The target was a bacterial flavin reductase-like domain-containing protein.

Target sequence: MENFKQIDPAEITDNFIRAIGREWMLVTAGNRESCNTMTASWGLIGFIWGRPVAQFVIRPQRYTREFVDREERATLSFFSPEYRAALEYCGSRTGRTEDKIRNAGLTVACTDDGVPAPAEARLILQCRKLYVGRIRPEGFVDRSCDTKWYPQHDYHEVYIAEIERAYVRK

Starting nanobody, numbered sequentially along the chain: QVQLQESGGGLVQPGGSLRLSCAASGSIFSRYTMGWYRQAPGKQRELVAAIDSKGSTSYADSVKGRFTISRDNAKNTVYLQMNSLKPEDTAVYYCTADNIPLGLFYWGQGTQVTVSS

Predicted complex (target, then binder):
């Protein structure tokens, strides 16, 4: 993490509605020898259970879910606009058949705890899983969200994870 | 909303060929990554091939050199040309449309491919 400094998660100044929903993020999990990433435009940053947390979601068929499920930690990574093509690449390809990170023109780095992340990010959140759930169809108050986003019942897995470290580019 | 309908499955001898088609309805087909998954009896669905909105392709190792994915954005259709078919290719083949940034993923109903002597 040579080009990064750590900050207290409470000092993060991003507007995460824009950072997640419009600028997107990469969800990365694994170790230095084997990791995978996917582009995500859904998630939350907040505070629950007395700690700063991130919520991110993964459909069951995503390759990255296998990595996130078996690892204690993952990273959420955010980028400046010149990396939009890399995010589009990671959002249109699967790591099952290629080294998606390298082919997107990104480099794997590890946090101080050995958690993989793309070195080209402007902000990296190291997250430790606290809770794993799934969107339940009986929980929808507005049923149109169920019918629009889950017509084939592939409900997202929901991860709530403590933000252990925040890395901002120097 | 995207709806996907596969066609072109059937029974074929080892070494034979089939071409699967998938017609998509709905707007913005050209922005989706289209793909094919398959599920053999007693196995999990596996990715076979994908083609992104720019025409770049990827393949599972088990089908490289034998299968070719292509798309026709004017017809909202994706194809899977399957050559040199083996009994191991026997499965239900599902067309998919994927747009991760929009949080969207669609499956077709599936078409059966059977390779037997």
């Amino acid at each position: 993490m040579e080009n990064f400094k750590q900050i207290d998660p409470a000092e993060i100044t991003d507007n995460f509605i824009r950072a997640i929903g419009r600028e997107w993020m990469l969800v990365t999990a694994g170790n230095r020898e084997s990791c995978n990433t996917m582009t995500a435009s859904w998630g939350l940053i907040g505070f629950i259970w007395g700690r700063p947390v991130a919520q991110f979601v993964i459909r069951p068929q995503r390759y990255t879910r296998e990595f996130v499920d078996r690892e204690e930690r993952a990273t959420l990574s955010f980028f400046s606009p010149e990396y939009r093509a890399a995010l589009e690449y990671c959002g249109s390809r699967t790591g099952r058949t290629e080294d998606k990170i390298r082919n997107a023109g990104l480099t794997v780095a590890c946090t101080d705890d050995g958690v993989p992340a793309p070195a080209e990010a402007r902000l990296i959140l190291q997250c430790r899983k606290l809770y794993v759930g799934r969107i339940r169809p009986e929980g929808f108050v507005d049923r149109s969200c169920d019918t629009k986003w889950y017509p084939q019942h592939d409900y997202h897995e929901v991860y709530i994870a403590e933000i252990e470290r925040a890395y901002v580019r120097k | 909303q995207v709806q996907l309908q596969e066609s072109g499955g059937g029974l074929v001898q080892p070494g034979g060929s089939l071409r699967l088609s998938c017609a998509a309805s709905g707007s913005i087909f050209s922005r989706y990554t289209m793909g094919w998954y398959r599920q053999a009896p007693g196995k999990q669905r596996e990715l076979v091939a994908a083609i992104d909105s720019k025409g770049s392709t990827s393949y599972a190792d088990s089908v490289k050199g034998r299968f070719t994915i292509s798309r026709d954005n004017a017809k909202n259709t994706v194809y899977l040309q399957m050559n040199s078919l083996k009994p191991e290719d026997t499965a239900v083949y599902y067309c998919t449309a994927d747009n991760i940034p929009l949080g969207l993923f669609y499956w077709g109903q599936g078409t059966q491919v059977t390779v037997s002597s």

All structures and binding outcomes here were predicted by computer, not measured.

The first trial combined D52Y in the nanobody's CDR2 with L102F and F105W in CDR3, and gave a poorer predicted binder than the starting design. D52 had formed a salt bridge with the target's R93, F105 had rested against its R59 and Q61, and L102 had only grazed its S41, W42 and W149. The variant could not be placed reliably on the target, so the lost charge and the added bulk were only possible causes.

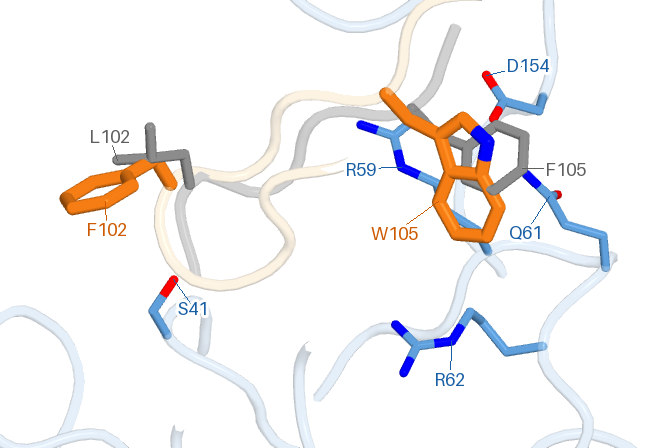
F105W and L102F near target residues S41, R59, Q61 and R62, with old side chains in gray, new ones in orange and the target's residues in blue. Only one of the repeated predictions is pictured each time, with dashes for its possible hydrogen bonds; the discussion ignores those that don't recur across predictions.

The second trial, again from the starting design, made S58K in CDR2 with P101V and G103Y in CDR3. It too was a poorer predicted binder. S58 had been peripheral, but P101 had lain against the target's W24, and the backbones of P101 and G103 had hydrogen-bonded to target S41 and R59, respectively. Replacing a proline and a glycine may have reshaped the loop, though no dependable model of the complex emerged to show it.

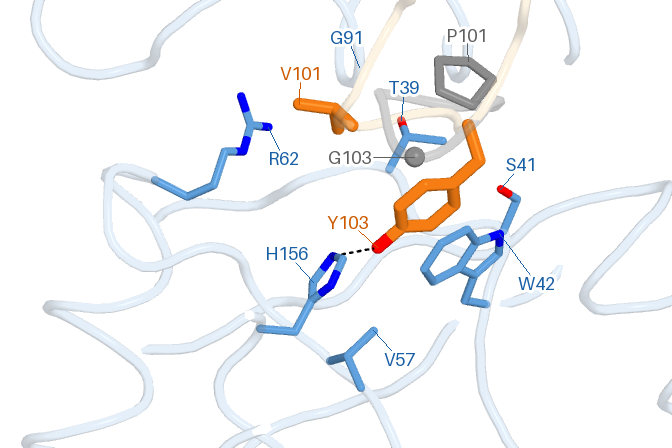
G103Y and P101V beside target residues T39, S41, W42, R62 and H156.

Pairing I100L with G103D, both in CDR3, produced a far better predicted binder. The leucine kept the isoleucine's contacts with the target's R62 and G91, while trading T39 for M38. D103 retained the backbone hydrogen bond to target R59 and added a salt bridge to it, along with a hydrogen bond to H156 and packing against H156 and W42. The binder's F105 lost its contact with R59. A carboxylate suits a pocket lined by arginine and histidine, making D103 the likelier source of the gain, although the substitutions were not tested separately. Both were carried forward into the best design so far.

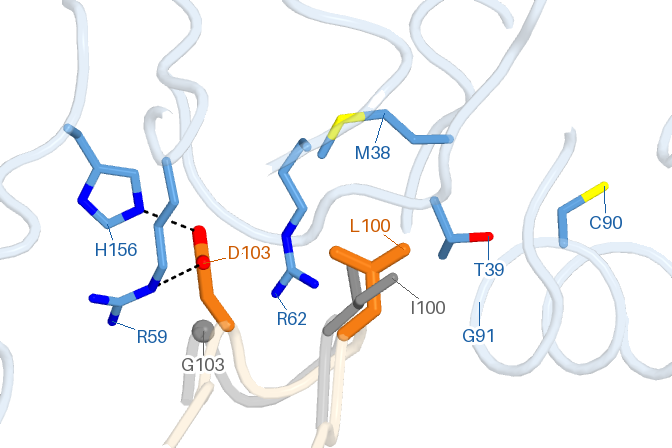
I100L and G103D among target residues M38, T39, R59, R62, G91 and H156.

With T33D alone, in CDR1, the design became a poorer predicted binder. The threonine had hydrogen-bonded to the backbone of the target's S92, whereas the aspartate only pressed against that residue. A new contact between binder S58 and target T97 did not make up the difference. Threonine's hydroxyl can donate a hydrogen bond and a charged aspartate cannot, which may have been what mattered.

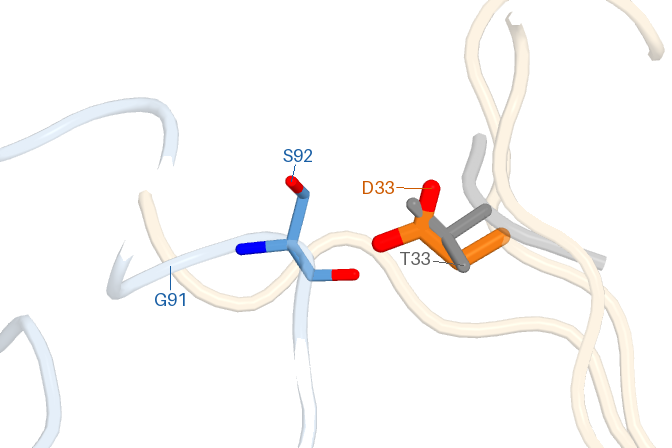
T33D next to target residues G91 and S92.

The next trial brought together D52L and L100F, and the result was a poorer predicted binder than the best design so far. L52 leaned on the target's S92 and R93 but could not form the salt bridge. F100 kept the contact with target G91, left M38 and R62, and reached W24, T39, E88 and S92. Meanwhile the binder's T33 lost its hydrogen bond to S92, P101 its packing on G91, and D103 its packing on H156. The ring may have displaced its neighbours, but its effect could not be separated from the loss of charge.

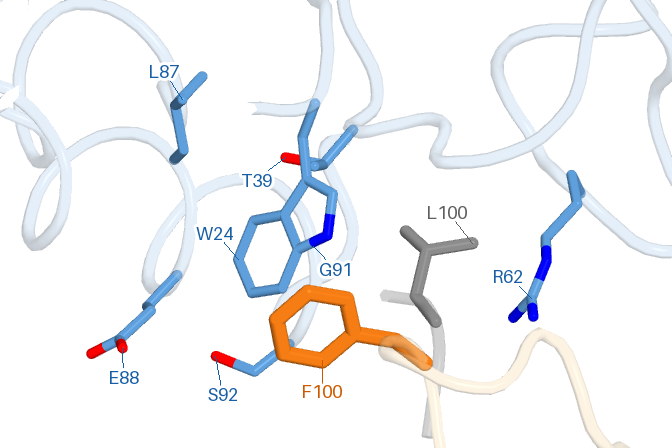
L100F surrounded by target residues W24, T39, R62, E88, G91 and S92.

D52F, tried by itself, also yielded a poorer predicted binder. The phenylalanine settled against the target's S92 and R93, and binder P101 picked up a contact with target T39. An aromatic ring can lie favorably against arginine, but in this background that apparently did not repay the lost salt bridge to R93.

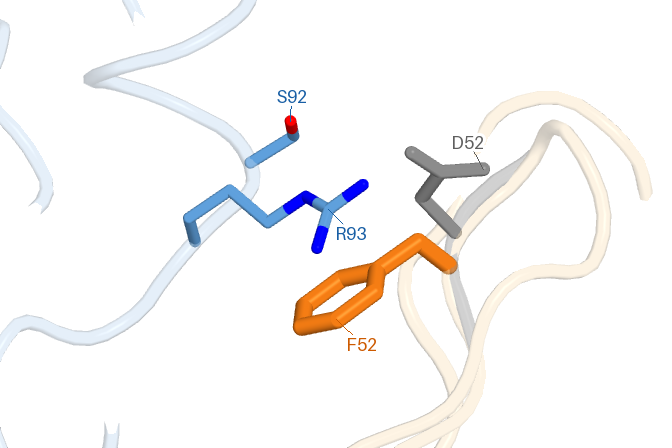
D52F beside target residues S92 and R93.

A trial of L100F, L102G and D103E, all in CDR3, gave a far poorer predicted binder. No trustworthy pose was found, so only the old contacts offered clues. L100 had fitted against the target's M38, R62 and G91, and D103 had bridged its R59 and H156. Glutamate keeps the charge but holds it farther out, phenylalanine adds bulk, and glycine loosens a loop; any of these could have contributed.

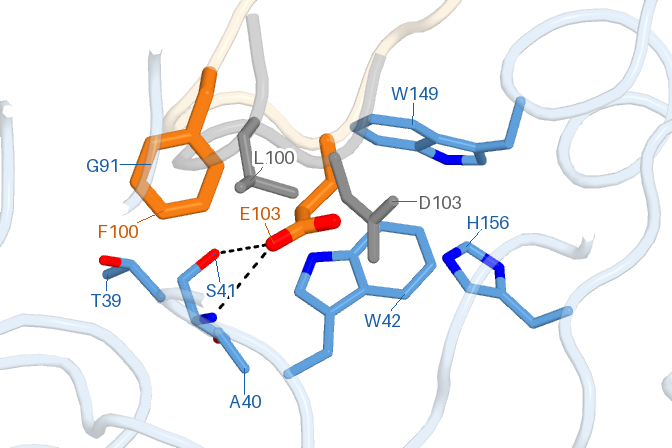
D103E and L100F near target residues T39, S41, W42, G91 and H156.

Combining S58H, L100R and L102I likewise made a far poorer predicted binder. The binder's S58 and L102 had only skimmed the target, whereas L100 had packed against it. An arginine there would bring a positive charge close to the target's R62, a plausible conflict, but the variant's position was too uncertain to confirm it.

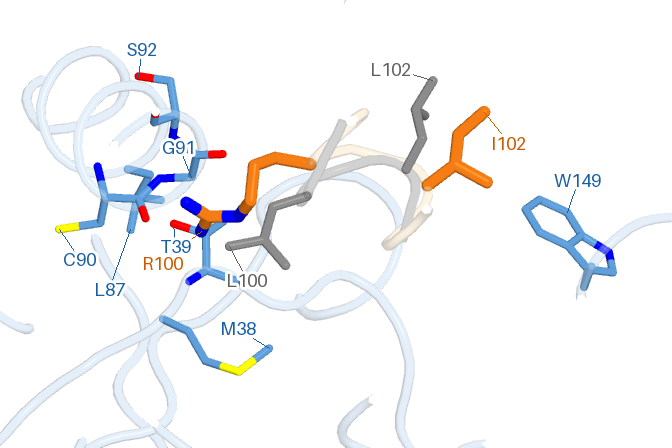
L100R and L102I, laid onto the earlier design's pose, near target residues M38, T39, G91, S92 and W149.

The single substitution D103I left a far poorer predicted binder. Isoleucine can make neither the aspartate's salt bridge to the target's R59 nor its hydrogen bond to H156, and the complex could no longer be modelled with confidence. This trial isolated position 103 and suggested that the pocket needed a short, acidic side chain, with hydrophobic bulk no substitute.

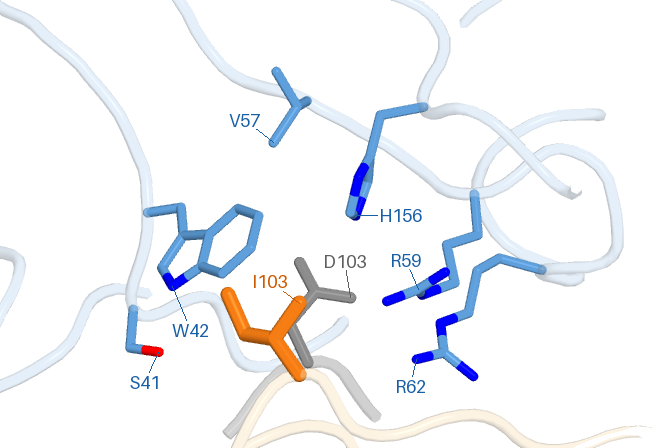
D103I among target residues S41, W42, R59, R62 and H156.

S56Y and T57Y in CDR2, together with L102M, gave a predicted binder about as good as the best design so far, and were not kept. Position 56 exchanged a side-chain hydrogen bond to the target's R93 for one from its backbone, while position 57 lost its backbone bond to that arginine. M102 brushed the target's S41, W42 and W149 as lightly as the leucine had. These positions seemed to have room for different side chains without gaining from them, unless opposing effects cancelled.

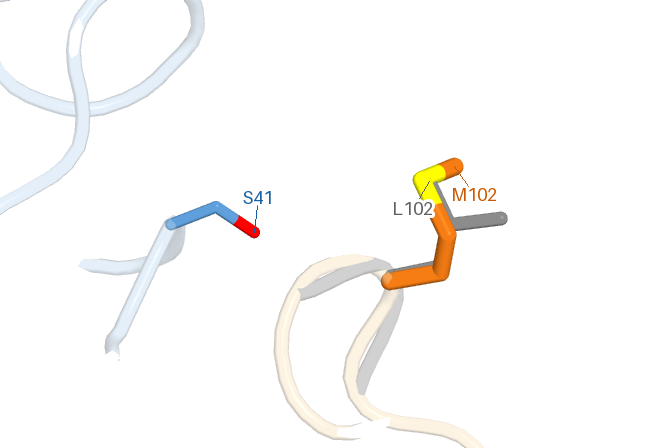
L102M beside target residue S41.

With S53R and S58G in CDR2 and L102P in CDR3, the design became a better predicted binder. Position 53 made no consistent contact before or after, G58 stayed at the fringe of the target's R93 and T97, and P102 only grazed its W149. The binder's P101 even lost its bond to target S41 and its packing on G91, and D103 no longer lay against W42. The contacts did not explain the gain, though a second consecutive proline may have stiffened CDR3 in a useful shape. All three substitutions were carried forward.

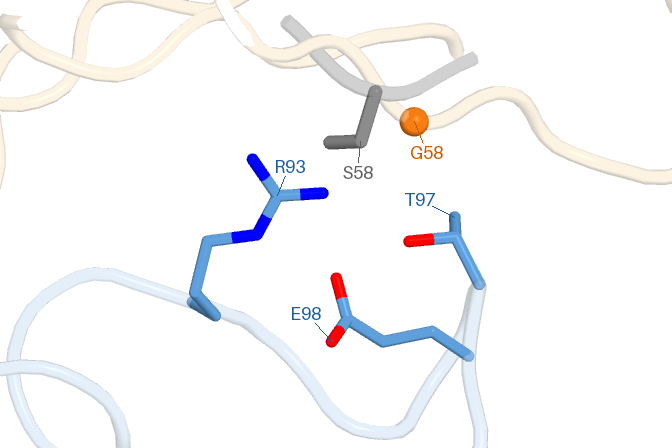
S58G near target residues R93, T97 and E98.

T33V on that background was a far poorer predicted binder. Valine has nearly the shape of threonine, with a methyl in place of the hydroxyl, and it touched the target's S92 without hydrogen-bonding to its backbone. The binder's S56 also lost its backbone bond to target R93. Extra packing by binder P101 on T39 and S41, and by P102 on W149, did not compensate. Taken with T33D, this pointed to the hydroxyl as the important feature.

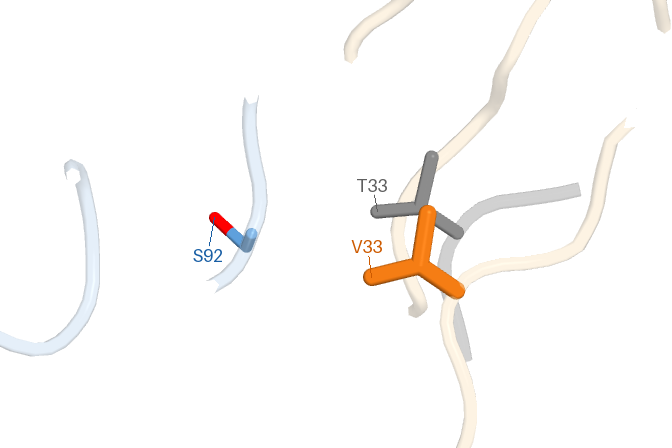
T33V next to target residue S92.

S56G, made alone, produced a better predicted binder and became the best design so far. The serine had hydrogen-bonded to the target's R93 through both side chain and backbone, and glycine kept only the backbone bond. Losing a bond did not account for an improvement; perhaps glycine let the CDR2 turn adopt a less strained conformation.

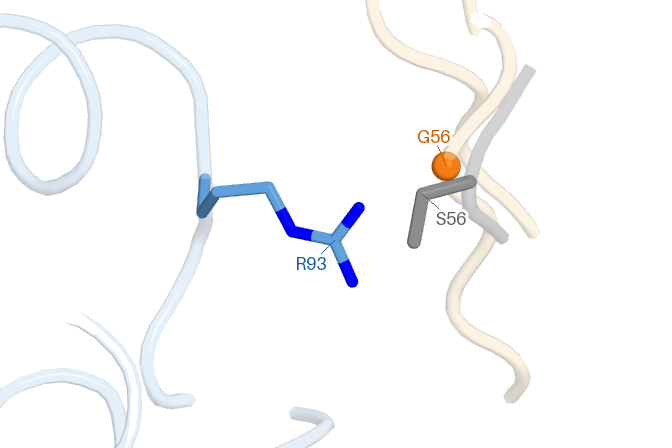
S56G beside target residue R93.

The following trial joined D52F to N99R and L100I in CDR3. This was a better predicted binder, and all three were kept. F52 gave up the salt bridge and lay against the target's R93 and T94, while binder G56 and T57 lost their backbone bonds to R93. Where N99 had made only glancing contacts, R99 hydrogen-bonded through its backbone to target R62. The restored I100 dropped M38 but kept the leucine's packing on target T39, R62 and G91, and its backbone bond with G91. The binder's D98, P102 and D103 also gained packing on R62, W149 and R59, respectively. Since D52F alone had been unfavorable earlier, a better-seated CDR3 may have offset its cost, or the altered CDR2 may have suited the ring better.

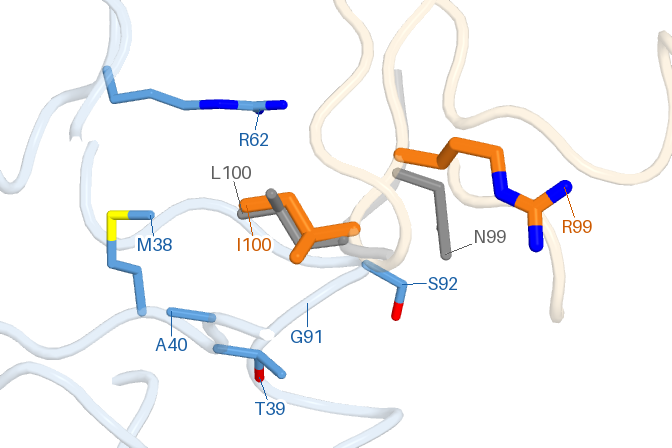
L100I and N99R among target residues M38, T39, R62, G91 and S92.

P101V, F105M and Y106D, all in CDR3, together gave a far poorer predicted binder. V101 still met the target's W24 and M105 its Q61, while D106 lost the tyrosine's faint contact with target P151 and Q152. The larger changes lay elsewhere in the binder. Although W107 gained packing on Q152, D98 lost its packing on R62, R99 its backbone bond to R62, and I100 its backbone bond with G91. The proline or the aromatic rings may have been holding the loop in register.

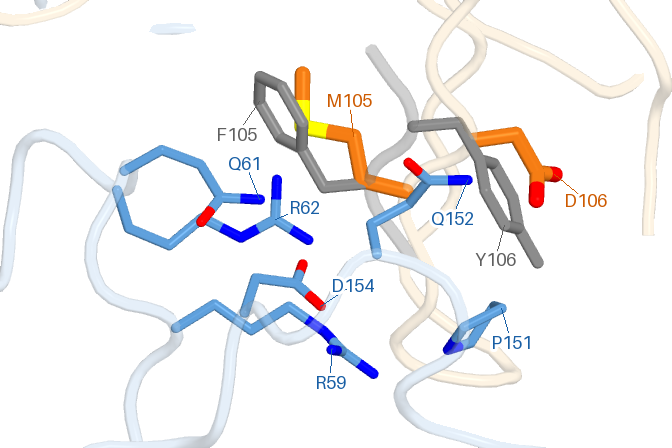
F105M and Y106D near target residues R59, Q61, R62, P151 and Q152.

A far poorer predicted binder also came from G56Q with F105L and Y106N. Q56 gained a hydrogen bond and packing with the target's R93, L105 stayed against its Q61, and N106 made no lasting contact. The binder's F52, L104 and W107 added packing on target S92, P151 and Q152, respectively. Yet the grip on target R62 loosened again, as D98 lost its packing and R99 and L104 their backbone bonds. This trial and the previous one both removed the rings at 105 and 106, hinting that they supported CDR3, though neither isolated them.

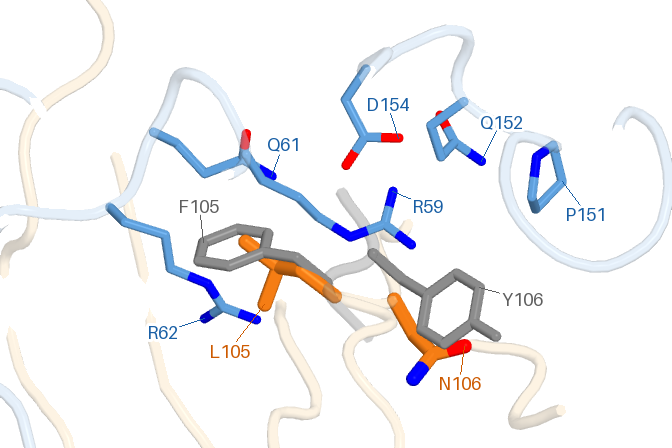
F105L and Y106N near target residues R59, Q61, R62, P151 and Q152.

P101S, P102Y and F105K made the design a far poorer predicted binder. The original residues had rested on the target's W24, W149 and Q61, respectively, and the variant had no reliable placement. Removing both prolines could have freed the loop, and the lysine could have been repelled by the target's arginines, but the cause remained unresolved.

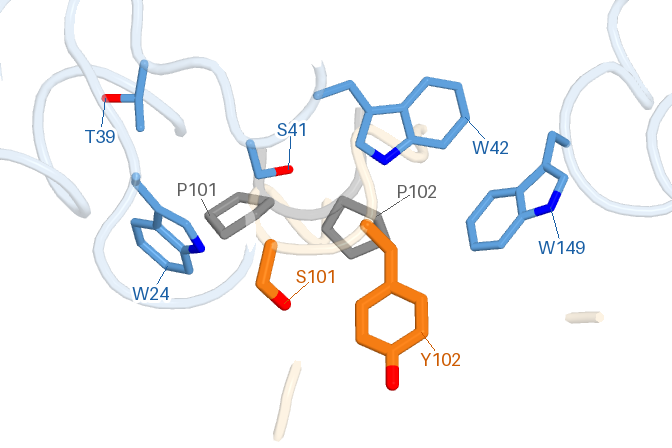
P101S and P102Y among target residues W24, T39, S41, W42 and W149.

The best design overall came from the trial of D52F, N99R and L100I. It was a far better predicted binder than the start, with a confidently modelled interface, and differed from it by D52F, S53R, S56G, S58G, N99R, L102P and G103D.

Final sequence: QVQLQESGGGLVQPGGSLRLSCAASGSIFSRYTMGWYRQAPGKQRELVAAIFRKGGTGYADSVKGRFTISRDNAKNTVYLQMNSLKPEDTAVYYCTADRIPPDLFYWGQGTQVTVSS

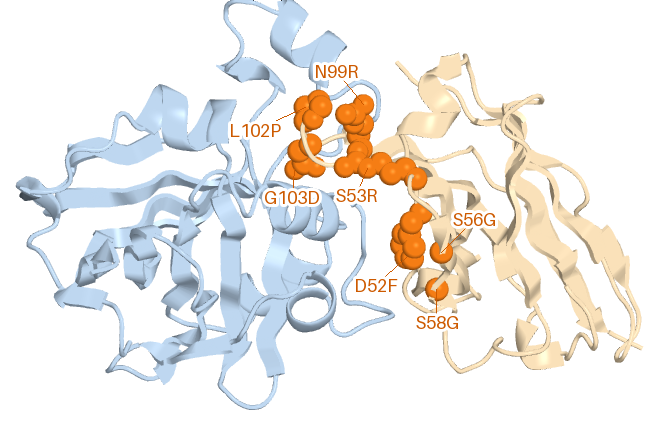
The final complex, with the target in pale blue, the binder in pale orange and side chains that differ from the start as orange spheres.

The predictions favored a binder whose CDR3 engaged the target's R59 and R62. That meant an aspartate at 103, forming salt bridges to both and a hydrogen bond to H156, supported at R62 by the binder's D98 and the backbones of R99 and L104. They favored isoleucine or leucine at 100 against target T39 and G91, prolines at 101 and 102 against W24 and W149, and retention of F105 and W107 at target Q61, with Y106 alongside. Outside CDR3, they favored threonine at 33 for its bond to the target's S92 backbone, and glycine at 56. Facing target R93, position 52 could carry aspartate or, with accompanying changes, phenylalanine. The clearest things to avoid were removing the hydroxyl at 33 and making 103 hydrophobic. On evidence only from combined substitutions, the predictions also disfavored a bulky or positive side chain at 100 and replacement of P101, F105 or Y106.